# Design review: a minibinder against ZapA

The target was ZapA, a cell division protein from Alphaproteobacteria; the sequence used may represent one domain of it. The site was mostly helical, with a hydrophobic patch rich in methionine and leucine, an arginine at one end and a cluster of charged residues at the other.

Target sequence: MPEINIDIGGRTFQVACQTGEEHFLQTAARLLDNEASVLAEQIGRMPETRMLLMAGLMLADKTAGLEEDLRAAEDRLDKLNGELERLKSAPPEKVEVPVVPSSVTDTLAELAARSEALAETLEAKRA

Starting binder, 63 residues: ESKEEALARAEAIKKAFEEEGGDLYEVFMVPYELSGGSERILLVVFDKSDDDTFYAFFFDLNQ

Structure prediction before any mutation:
């Protein structure tokens, strides 16, 4: 099993891991070291066990916050997707069709009747 | 709770352990930021007489 060195809070740890998994362990160590570095900058030296405990608690708190943020983002996505599907399924906005006023209809009917009467008059004179 | 109220509460707890406990406790107070930029304080109290006993307090400083 390969062994790699990881650095956390200014301390080096030798860790055995499965072949091909070195990158995952190095990534995890870097995340923990980010928190440990904050401790070192603000408090200075502390016993190794306590440094690891505090760094772990800070990382856990950040992880919990990210999980909550992820759930909130997923909920917003679900809500927006639902609204999008509702809008896509909505019928076209109803278009009001202008109604021809009765007075106009009556006038056109009257003009048609007068035109027919005139045509009948002209037919009678031909004969 | 305001940022000043949270800081005051954190300091009050720290002071209580230091004054009532004398040298029985070791207190660490660490401000830090969450990934979204929210400010937090971690206060940890270690019981010097019992390696298995500690108290942890989180304070939210966002206001």
């Amino acid at each position: 099993m390969p062994e790699i060195n990881i650095d956390i809070g200014g301390r080096t740890f030798q860790v055995a891991c499965q072949t091909g998994e070195e990158h995952f362990l190095q990534t995890a160590a870097r995340l923990l070291d980010n928190e440990a570095s904050v401790l070192a900058e603000q408090i200075g030296r502390m016993p190794e066990t306590r440094m690891l405990l505090m760094a772990g608690l800070m990382l856990a708190d950040k992880t919990a916050g990210l999980e909550e943020d992820l759930r909130a983002a997923e909920d917003r996505l679900d809500k927006l997707n639902g609204e999008l599907e509702r809008l896509k399924s909505a019928p076209p906005e109803k278009v009001e069709v202008p109604v021809v006023p009765s007075s106009v209809t009556d006038t056109l009917a009257e003009l048609a009747a007068r035109s027919e009467a005139l045509a009948e008059t002209l037919e009678a004179k031909r004969a | 709770e305001s940022k000043e109220e949270a800081l005051a509460r954190a300091e009050a707890i720290k002071k209580a352990f230091e004054e009532e406990g004398g040298d029985l406790y070791e207190v660490f107070m660490v401000p830090y930021e969450l990934s979204g930029g929210s400010e937090r304080i971690l206060l940890v109290v270690f019981d010097k007489s019992d390696d298995d006993t500690f108290y942890a307090f989180f304070f939210d400083l966002n206001q």

All structures and changes in binding described here were computed, and none was measured in the lab.

In the starting model, the binder laid three strands across the site. On the first, Phe28, Val30 and Tyr32 covered hydrophobic target residues including Ile43, Met54 and Met58. On the second and third, Leu42, Val44, Phe46, Phe54 and Phe58 lay against target Leu53, Met54 and Leu57. Salt bridges flanked this core, joining binder Glu26 to target Arg50 and binder Arg40 to target Asp61.

Each step made one or more swaps in the current lead, the best binder up to that point, and was compared with it.

## The first strand, its loop and its neighbours

Step 1 swapped Glu26 to Asp and Leu34 to Arg, and the prediction suggested better binding. At one end of the first strand, the shorter Asp26 kept the salt bridge to target Arg50 and also packed against it. At the other, Leu34 had rested on target Asp61 and Lys62. Arg34 formed salt bridges with target Asp61 and Glu68, hydrogen-bonded to the Asp61 backbone and lay over Gly65. A long cationic side chain plausibly suited this acidic patch, although neither swap was tested alone. Both were carried forward.

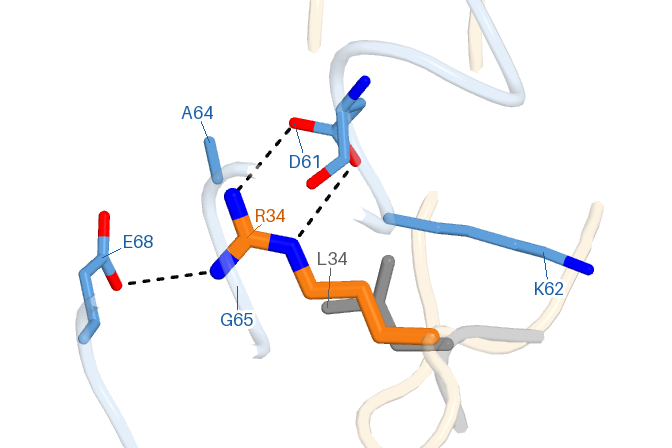
Leu34 to Arg beside target Asp61, Lys62, Gly65 and Glu68, with the old side chain gray, the new one orange and target residues blue. In every panel, a dashed line is a polar contact in that particular model; only those that persist from model to model count as bonds in the text.

Step 2 combined Val30 to Leu, Arg34 to Lys and Gly36 to Tyr, which appeared to compromise predicted binding severely. Val30 had sat among target Leu39, Ile43 and Met58, Arg34 had bridged the acidic patch, and Gly36 in the loop had grazed target Asp69. The variant could not be placed reliably on the target, so there were no new contacts to explain the loss. It was dropped.

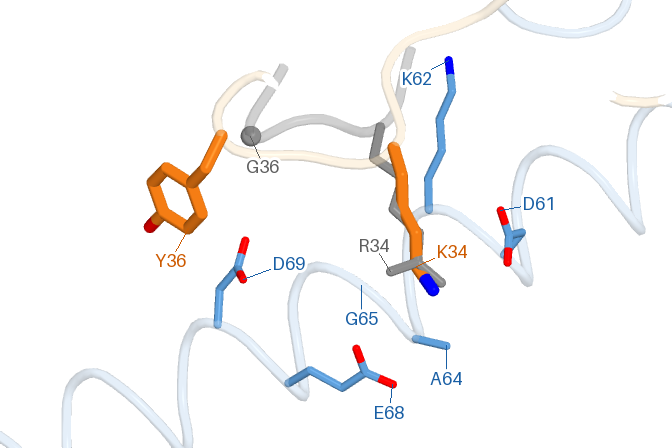
Arg34 to Lys and Gly36 to Tyr near target Asp61, Gly65, Glu68 and Asp69.

After step 3, with Phe28 to Gly, Arg40 to Gln and Phe46 to Glu, the binder was predicted to hold on far more loosely than the current lead. No trustworthy binding arrangement emerged. The swaps removed the rings covering target Ile43, Met46, Arg50, Leu53 and Met54, along with a charge paired with target Asp61. Together these losses probably stripped away too much of the interface.

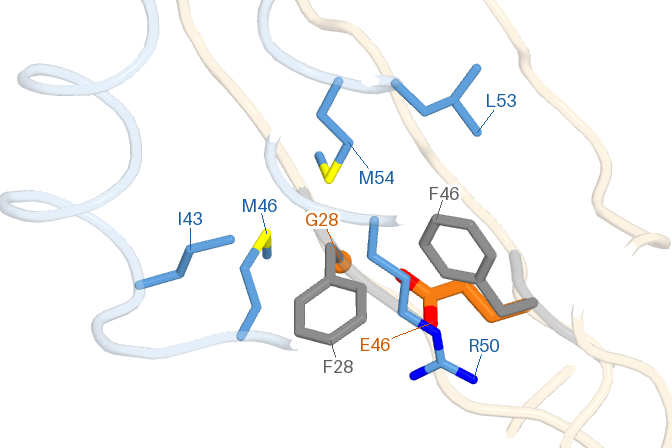
Phe46 to Glu and Phe28 to Gly, laid onto the earlier design's pose, with target Ile43, Met46, Arg50, Leu53 and Met54.

Step 4, Arg34 to Tyr alone, was expected to lower affinity. The ring packed on target Asp61, Lys62 and Gly65 and hydrogen-bonded to the Gly65 backbone, but the salt bridges to target Asp61 and Glu68 disappeared. Binder Tyr32 and Glu33 lost contacts too. Neutral packing was apparently a poor substitute for arginine's charged interactions, and Arg34 stayed.

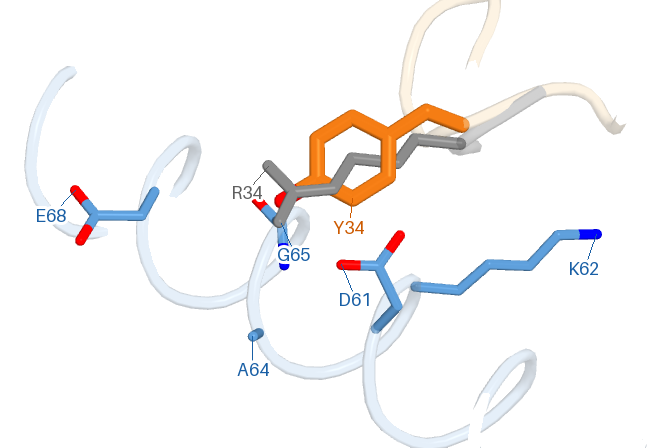
Arg34 to Tyr against target Asp61, Lys62, Gly65 and Glu68.

Step 5 swapped Phe28 to Val, and modelled affinity seemed higher than that of the current lead. Valine still touched target Ile43 and Met54 but no longer reached Met46, while binder Val30 and Tyr32 also lost some packing. The contacts did not explain the gain; valine's general preference for strands was one possibility. Val28 was adopted.

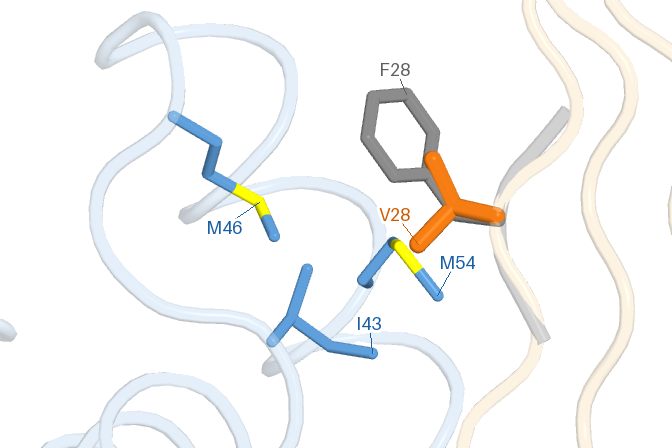
Phe28 to Val, with the old binder laid onto the new pose, beside target Ile43, Met46 and Met54.

Step 6 paired Val30 to Thr with Arg40 to Tyr, giving a binder that was likely, by computation, to be much looser. Val30 had contacted target Leu39 and Gln42, whereas Thr30 brought a polar group to target Leu39 and Ile43. On the second strand, Tyr40 lost the salt bridge to target Asp61 and found no stable partner. Binder Arg34 also lost its links to target Glu68 and the Asp61 backbone. Either the weakened charge network or the added polarity could have been responsible, and neither swap was kept.

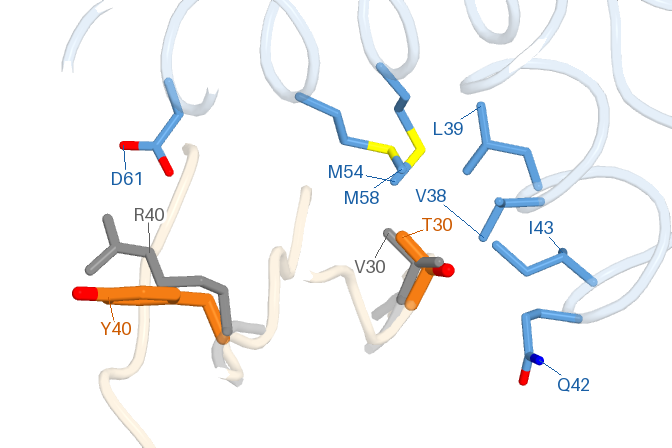
Val30 to Thr and Arg40 to Tyr with target Leu39, Gln42, Ile43, Met58 and Asp61.

For step 7, Val28 to Tyr and Ser35 to Pro, the calculation suggested better binding. Tyr28 kept valine's contacts with target Ile43 and Met54, reached Met46 and Arg50, and hydrogen-bonded to Arg50. Its hydroxyl offered something the original phenylalanine lacked, which might explain why a ring was now acceptable. In the loop, Pro35 kept serine's contact with target Leu66, added Lys62 and may have stiffened the turn. Their contributions were not separated, and both entered the current lead.

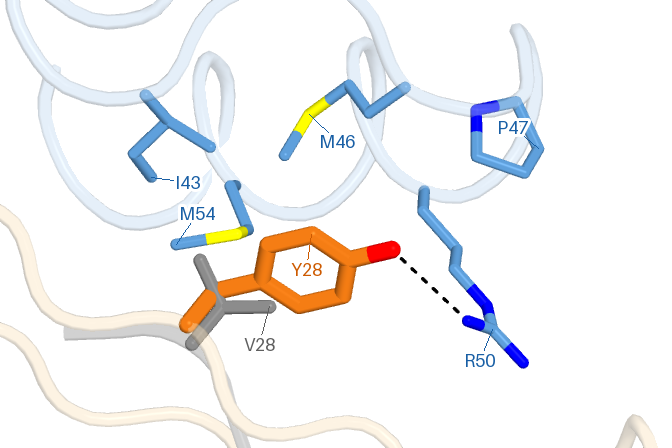
Val28 to Tyr among target Ile43, Met46, Pro47, Arg50 and Met54.

## The sheet face over the methionine patch

Step 8 brought Tyr32 to Thr, Glu33 to Gln and Phe54 to Leu, which appeared to weaken modelled binding. Tyr32 had packed on target Met58, Asp61 and Lys62 and hydrogen-bonded to Asp61, while threonine reached only Met58. Gln33, like the glutamate, merely brushed target Lys62, and Leu54 on the third strand lost touch with target Leu53. The shorter side chains probably left too much surface uncovered. The current lead stood.

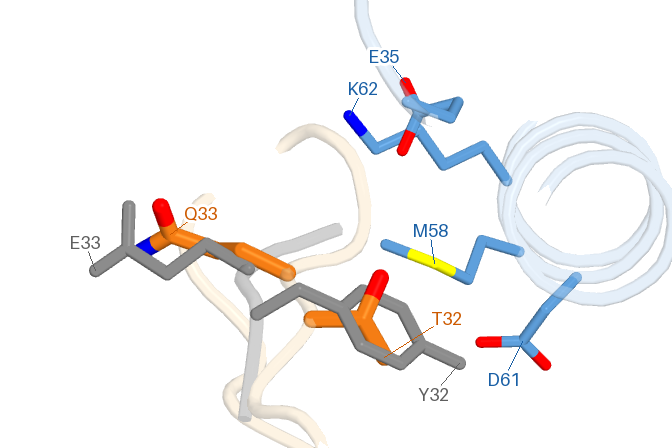
Tyr32 to Thr and Glu33 to Gln near target Glu35, Met58, Asp61 and Lys62.

After Met29 to Phe, Pro35 to Trp and Phe46 to Val in step 9, the predicted hold on the target was far looser. Binder position 29 stayed marginal, and Trp35 met the same target residues as proline, Lys62 and Leu66. Phe46 had packed on target Arg50 and Leu53, but valine scarcely reached Arg50, and binder Asp26 lost its salt bridge there. Disruption around that arginine was a plausible cause, though the three swaps were not tested separately.

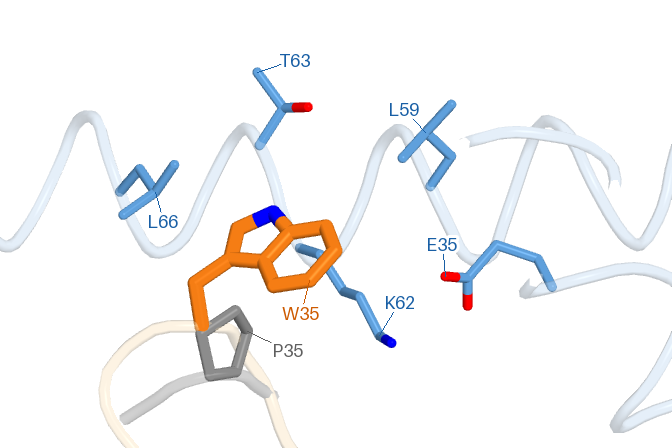
Pro35 to Trp beside target Leu59, Lys62, Thr63 and Leu66.

Phe54 to Pro, in step 10, was expected to leave affinity about intact. Proline made only glancing contact with target Leu53, where the ring had packed. Elsewhere, the backbone of binder Asp47 gained a hydrogen bond to target Arg50, and binder Pro31 came off target Gln42. The ring's contact therefore seemed dispensable or easily offset. With no gain predicted, Phe54 stayed.

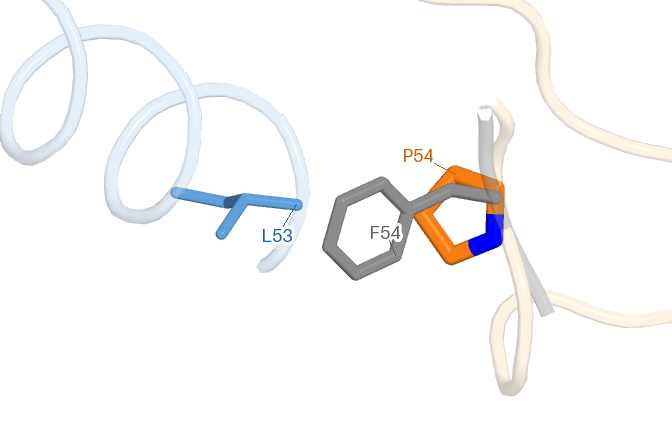
Phe54 to Pro next to target Leu53.

Step 11 swapped Pro35 to Glu and Leu42 to Trp, and computed affinity seemed much lower than that of the current lead. Binder Glu35 kept contact with target Leu66 but lost Lys62. Leu42, on the second strand, had touched target Met54, and tryptophan spread across Met54, Leu57 and Met58. Meanwhile, the first strand lost packing on target Gln42 and Arg50. The bulky ring may have gained its contacts at its neighbours' expense, although the loop swap could also have mattered.

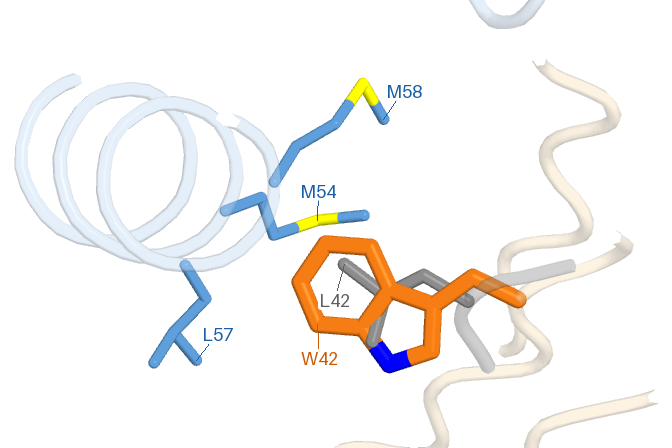
Leu42 to Trp over target Met54, Leu57 and Met58.

Step 12, Tyr32 to Trp with Leu42 to Tyr, left the binder likely to be far looser according to the prediction. The old residues had covered target Met54, Met58, Asp61 and Lys62, but the variant gave no dependable complex to compare. Enlarging both central side chains might have crowded the interface, and the Tyr32 hydroxyl was gone as well. The pair was discarded.

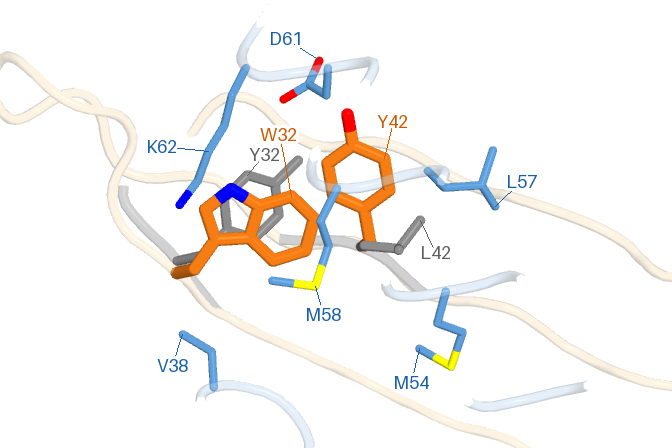
Tyr32 to Trp and Leu42 to Tyr, laid onto the earlier design's pose, with target Met54, Leu57, Met58, Asp61 and Lys62.

Modelling Phe46 to Met in step 13 suggested poorer binding. Methionine touched the same target residues, Arg50 and Leu53. Binder Val30 even gained packing, and binder Asp51 formed a salt bridge with target Arg50, so the contacts alone did not account for the decline. A flat, rigid ring may have fitted against the arginine better than a flexible chain could. Phe46 was retained.

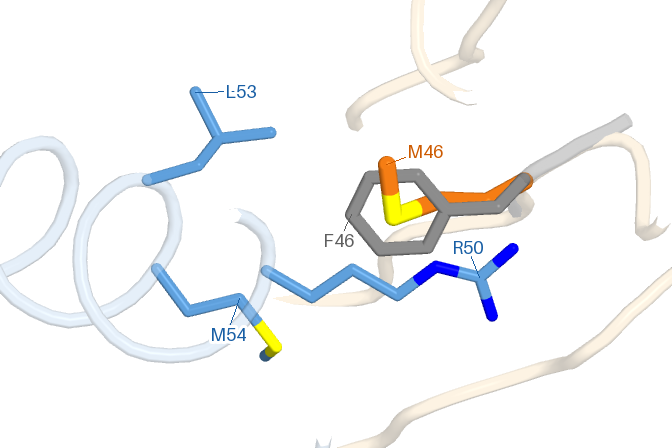
Phe46 to Met against target Arg50, Leu53 and Met54.

Step 14 combined Val30 to Trp, Glu33 to Arg and Phe58 to Tyr, which appeared to reduce predicted binding sharply. Trp30 added target Val38 and Ile43 to valine's partners and hydrogen-bonded to target Gln42, while Arg33 remained peripheral. Tyr58 traded packing on target Leu57 for a hydrogen bond to its backbone. Binder Tyr28, Pro31 and Tyr32 all lost some packing, perhaps because the added bulk displaced the first strand. No single swap could be blamed, and none was kept.

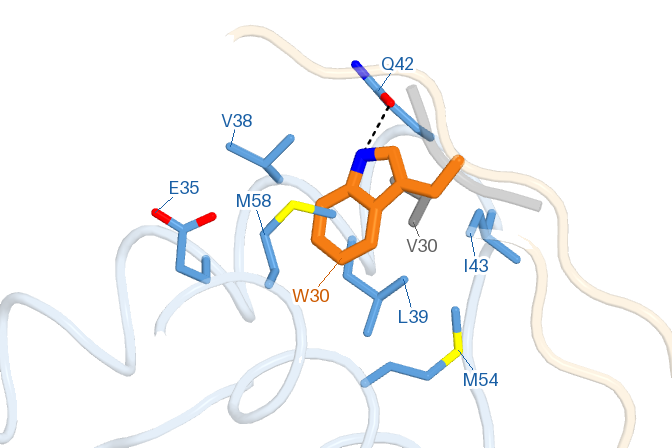
Val30 to Trp among target Val38, Leu39, Gln42, Ile43 and Met58.

## The rim and the aromatic contacts

After step 15, Met29 to Trp and Pro35 to Ser, the binder was predicted to hold on about as tightly as the current lead. Trp29, like methionine, only skimmed target Ile43. Ser35 gave up target Lys62 but kept Leu66, touched Gly65 and hydrogen-bonded to Asp69. Binder Arg34 and Arg40 gained packing on target Asp61 as Tyr32 lost it. These exchanges seemed to balance, and the current lead was unchanged.

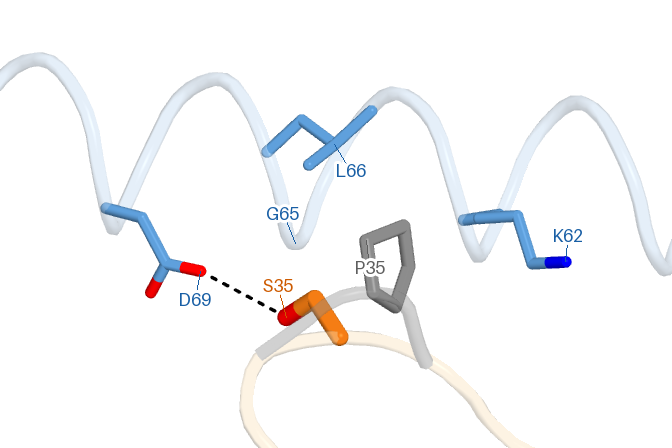
Pro35 to Ser near target Lys62, Gly65, Leu66 and Asp69.

Tyr32 to His, in step 16, was expected to lower affinity. Histidine reproduced the packing on target Met58, Asp61 and Lys62 and the hydrogen bond to Asp61. Binder Val30 lost target Met58 while binder Leu42 gained it, so the contacts offered little explanation. The smaller, more polar ring may have covered the methionine less well. Tyr32 stayed.

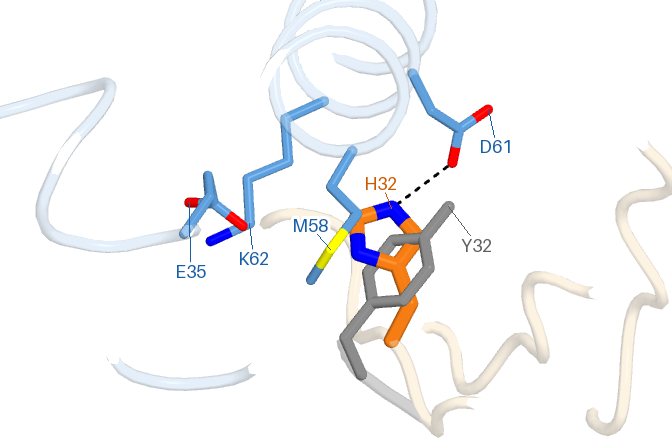
Tyr32 to His beside target Glu35, Met58, Asp61 and Lys62.

Step 17 swapped Asp23 to Gly, Pro31 to Arg and Gly36 to Asn, and predicted affinity seemed higher. Binder position 23 made no lasting target contact before or after, and position 36 stayed at the fringe of target Asp69. Pro31 had packed on target Gln42, whereas Arg31 hydrogen-bonded to it through the binder backbone; Val30 lost its contact with that glutamine. Removing proline may have regularised the strand, or a more positive binder may have suited the acidic target, but the cause remained unresolved. All three swaps were carried forward.

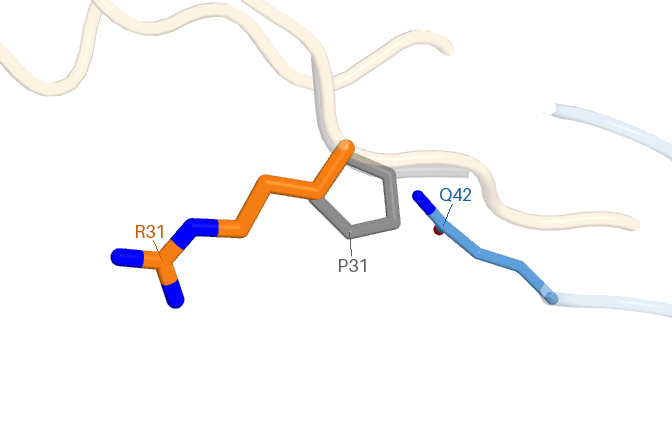
Pro31 to Arg next to target Gln42.

Step 18 paired Phe46 to Leu with Phe54 to Leu, and the computed outcome was a binder likely looser than the current lead. Leu46 still met target Arg50 but lost Leu53, which binder Leu54 continued to touch. The result agreed with the earlier single swaps, in which binder position 46 was sensitive and position 54 tolerant, though this pair did not isolate the cause. Both phenylalanines were retained.

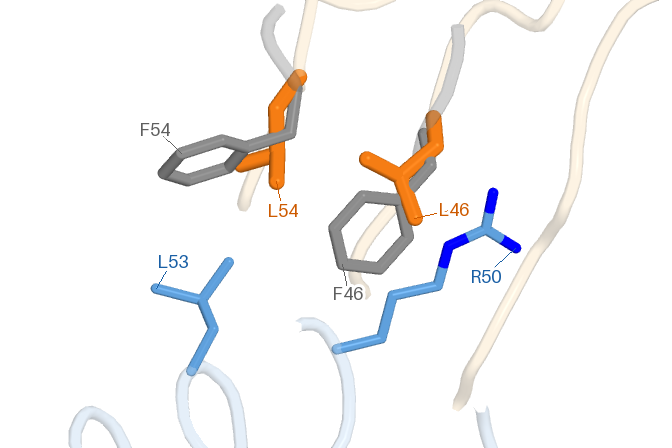
Phe46 to Leu and Phe54 to Leu against target Arg50 and Leu53.

## The whole interface

The best design was the one from step 17, predicted to bind far better than the start and with a confidently modelled interface. It carried Asp23 to Gly, Glu26 to Asp, Phe28 to Tyr, Pro31 to Arg, Leu34 to Arg, Ser35 to Pro and Gly36 to Asn.

Final binder: ESKEEALARAEAIKKAFEEEGGGLYDVYMVRYERPNGSERILLVVFDKSDDDTFYAFFFDLNQ

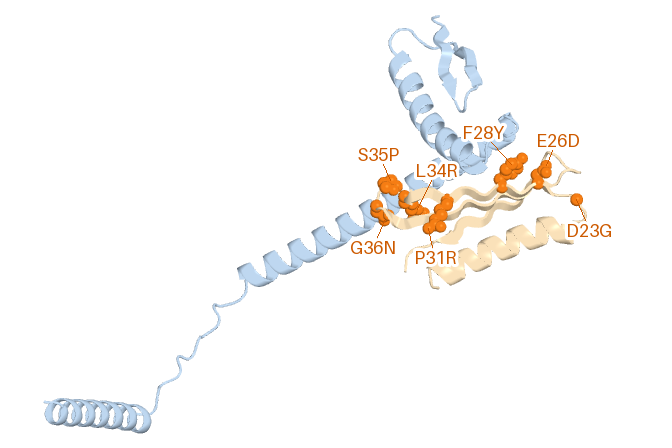
The final complex, with the target pale blue, the binder pale orange and side chains that differ from the start as orange spheres.

The predictions favored a hydrophobic centre with complementary charges at each end. Around target Arg50, they favored an acid at binder position 26, a tyrosine able to pack and hydrogen-bond at 28, and phenylalanine at 46. Around target Asp61 and Glu68, they favored tyrosine at binder position 32 and arginines at 34 and 40. Single swaps supported Tyr32, Arg34 and Phe46 most directly; the other preferences rested on combined changes.

Between those ends, the favored designs kept modest aliphatic side chains at binder positions 30, 42 and 44, over target Leu39, Met54, Leu57 and Met58, with binder Phe58 alongside. Binder positions 29, 35 and 54 seemed more tolerant. The predictions argued against replacing the rings at binder positions 32 and 46 or neutralising the arginines at 34 and 40. Every combination that enlarged binder position 30 or 42 also fared far worse, even when the larger side chain touched more of the target.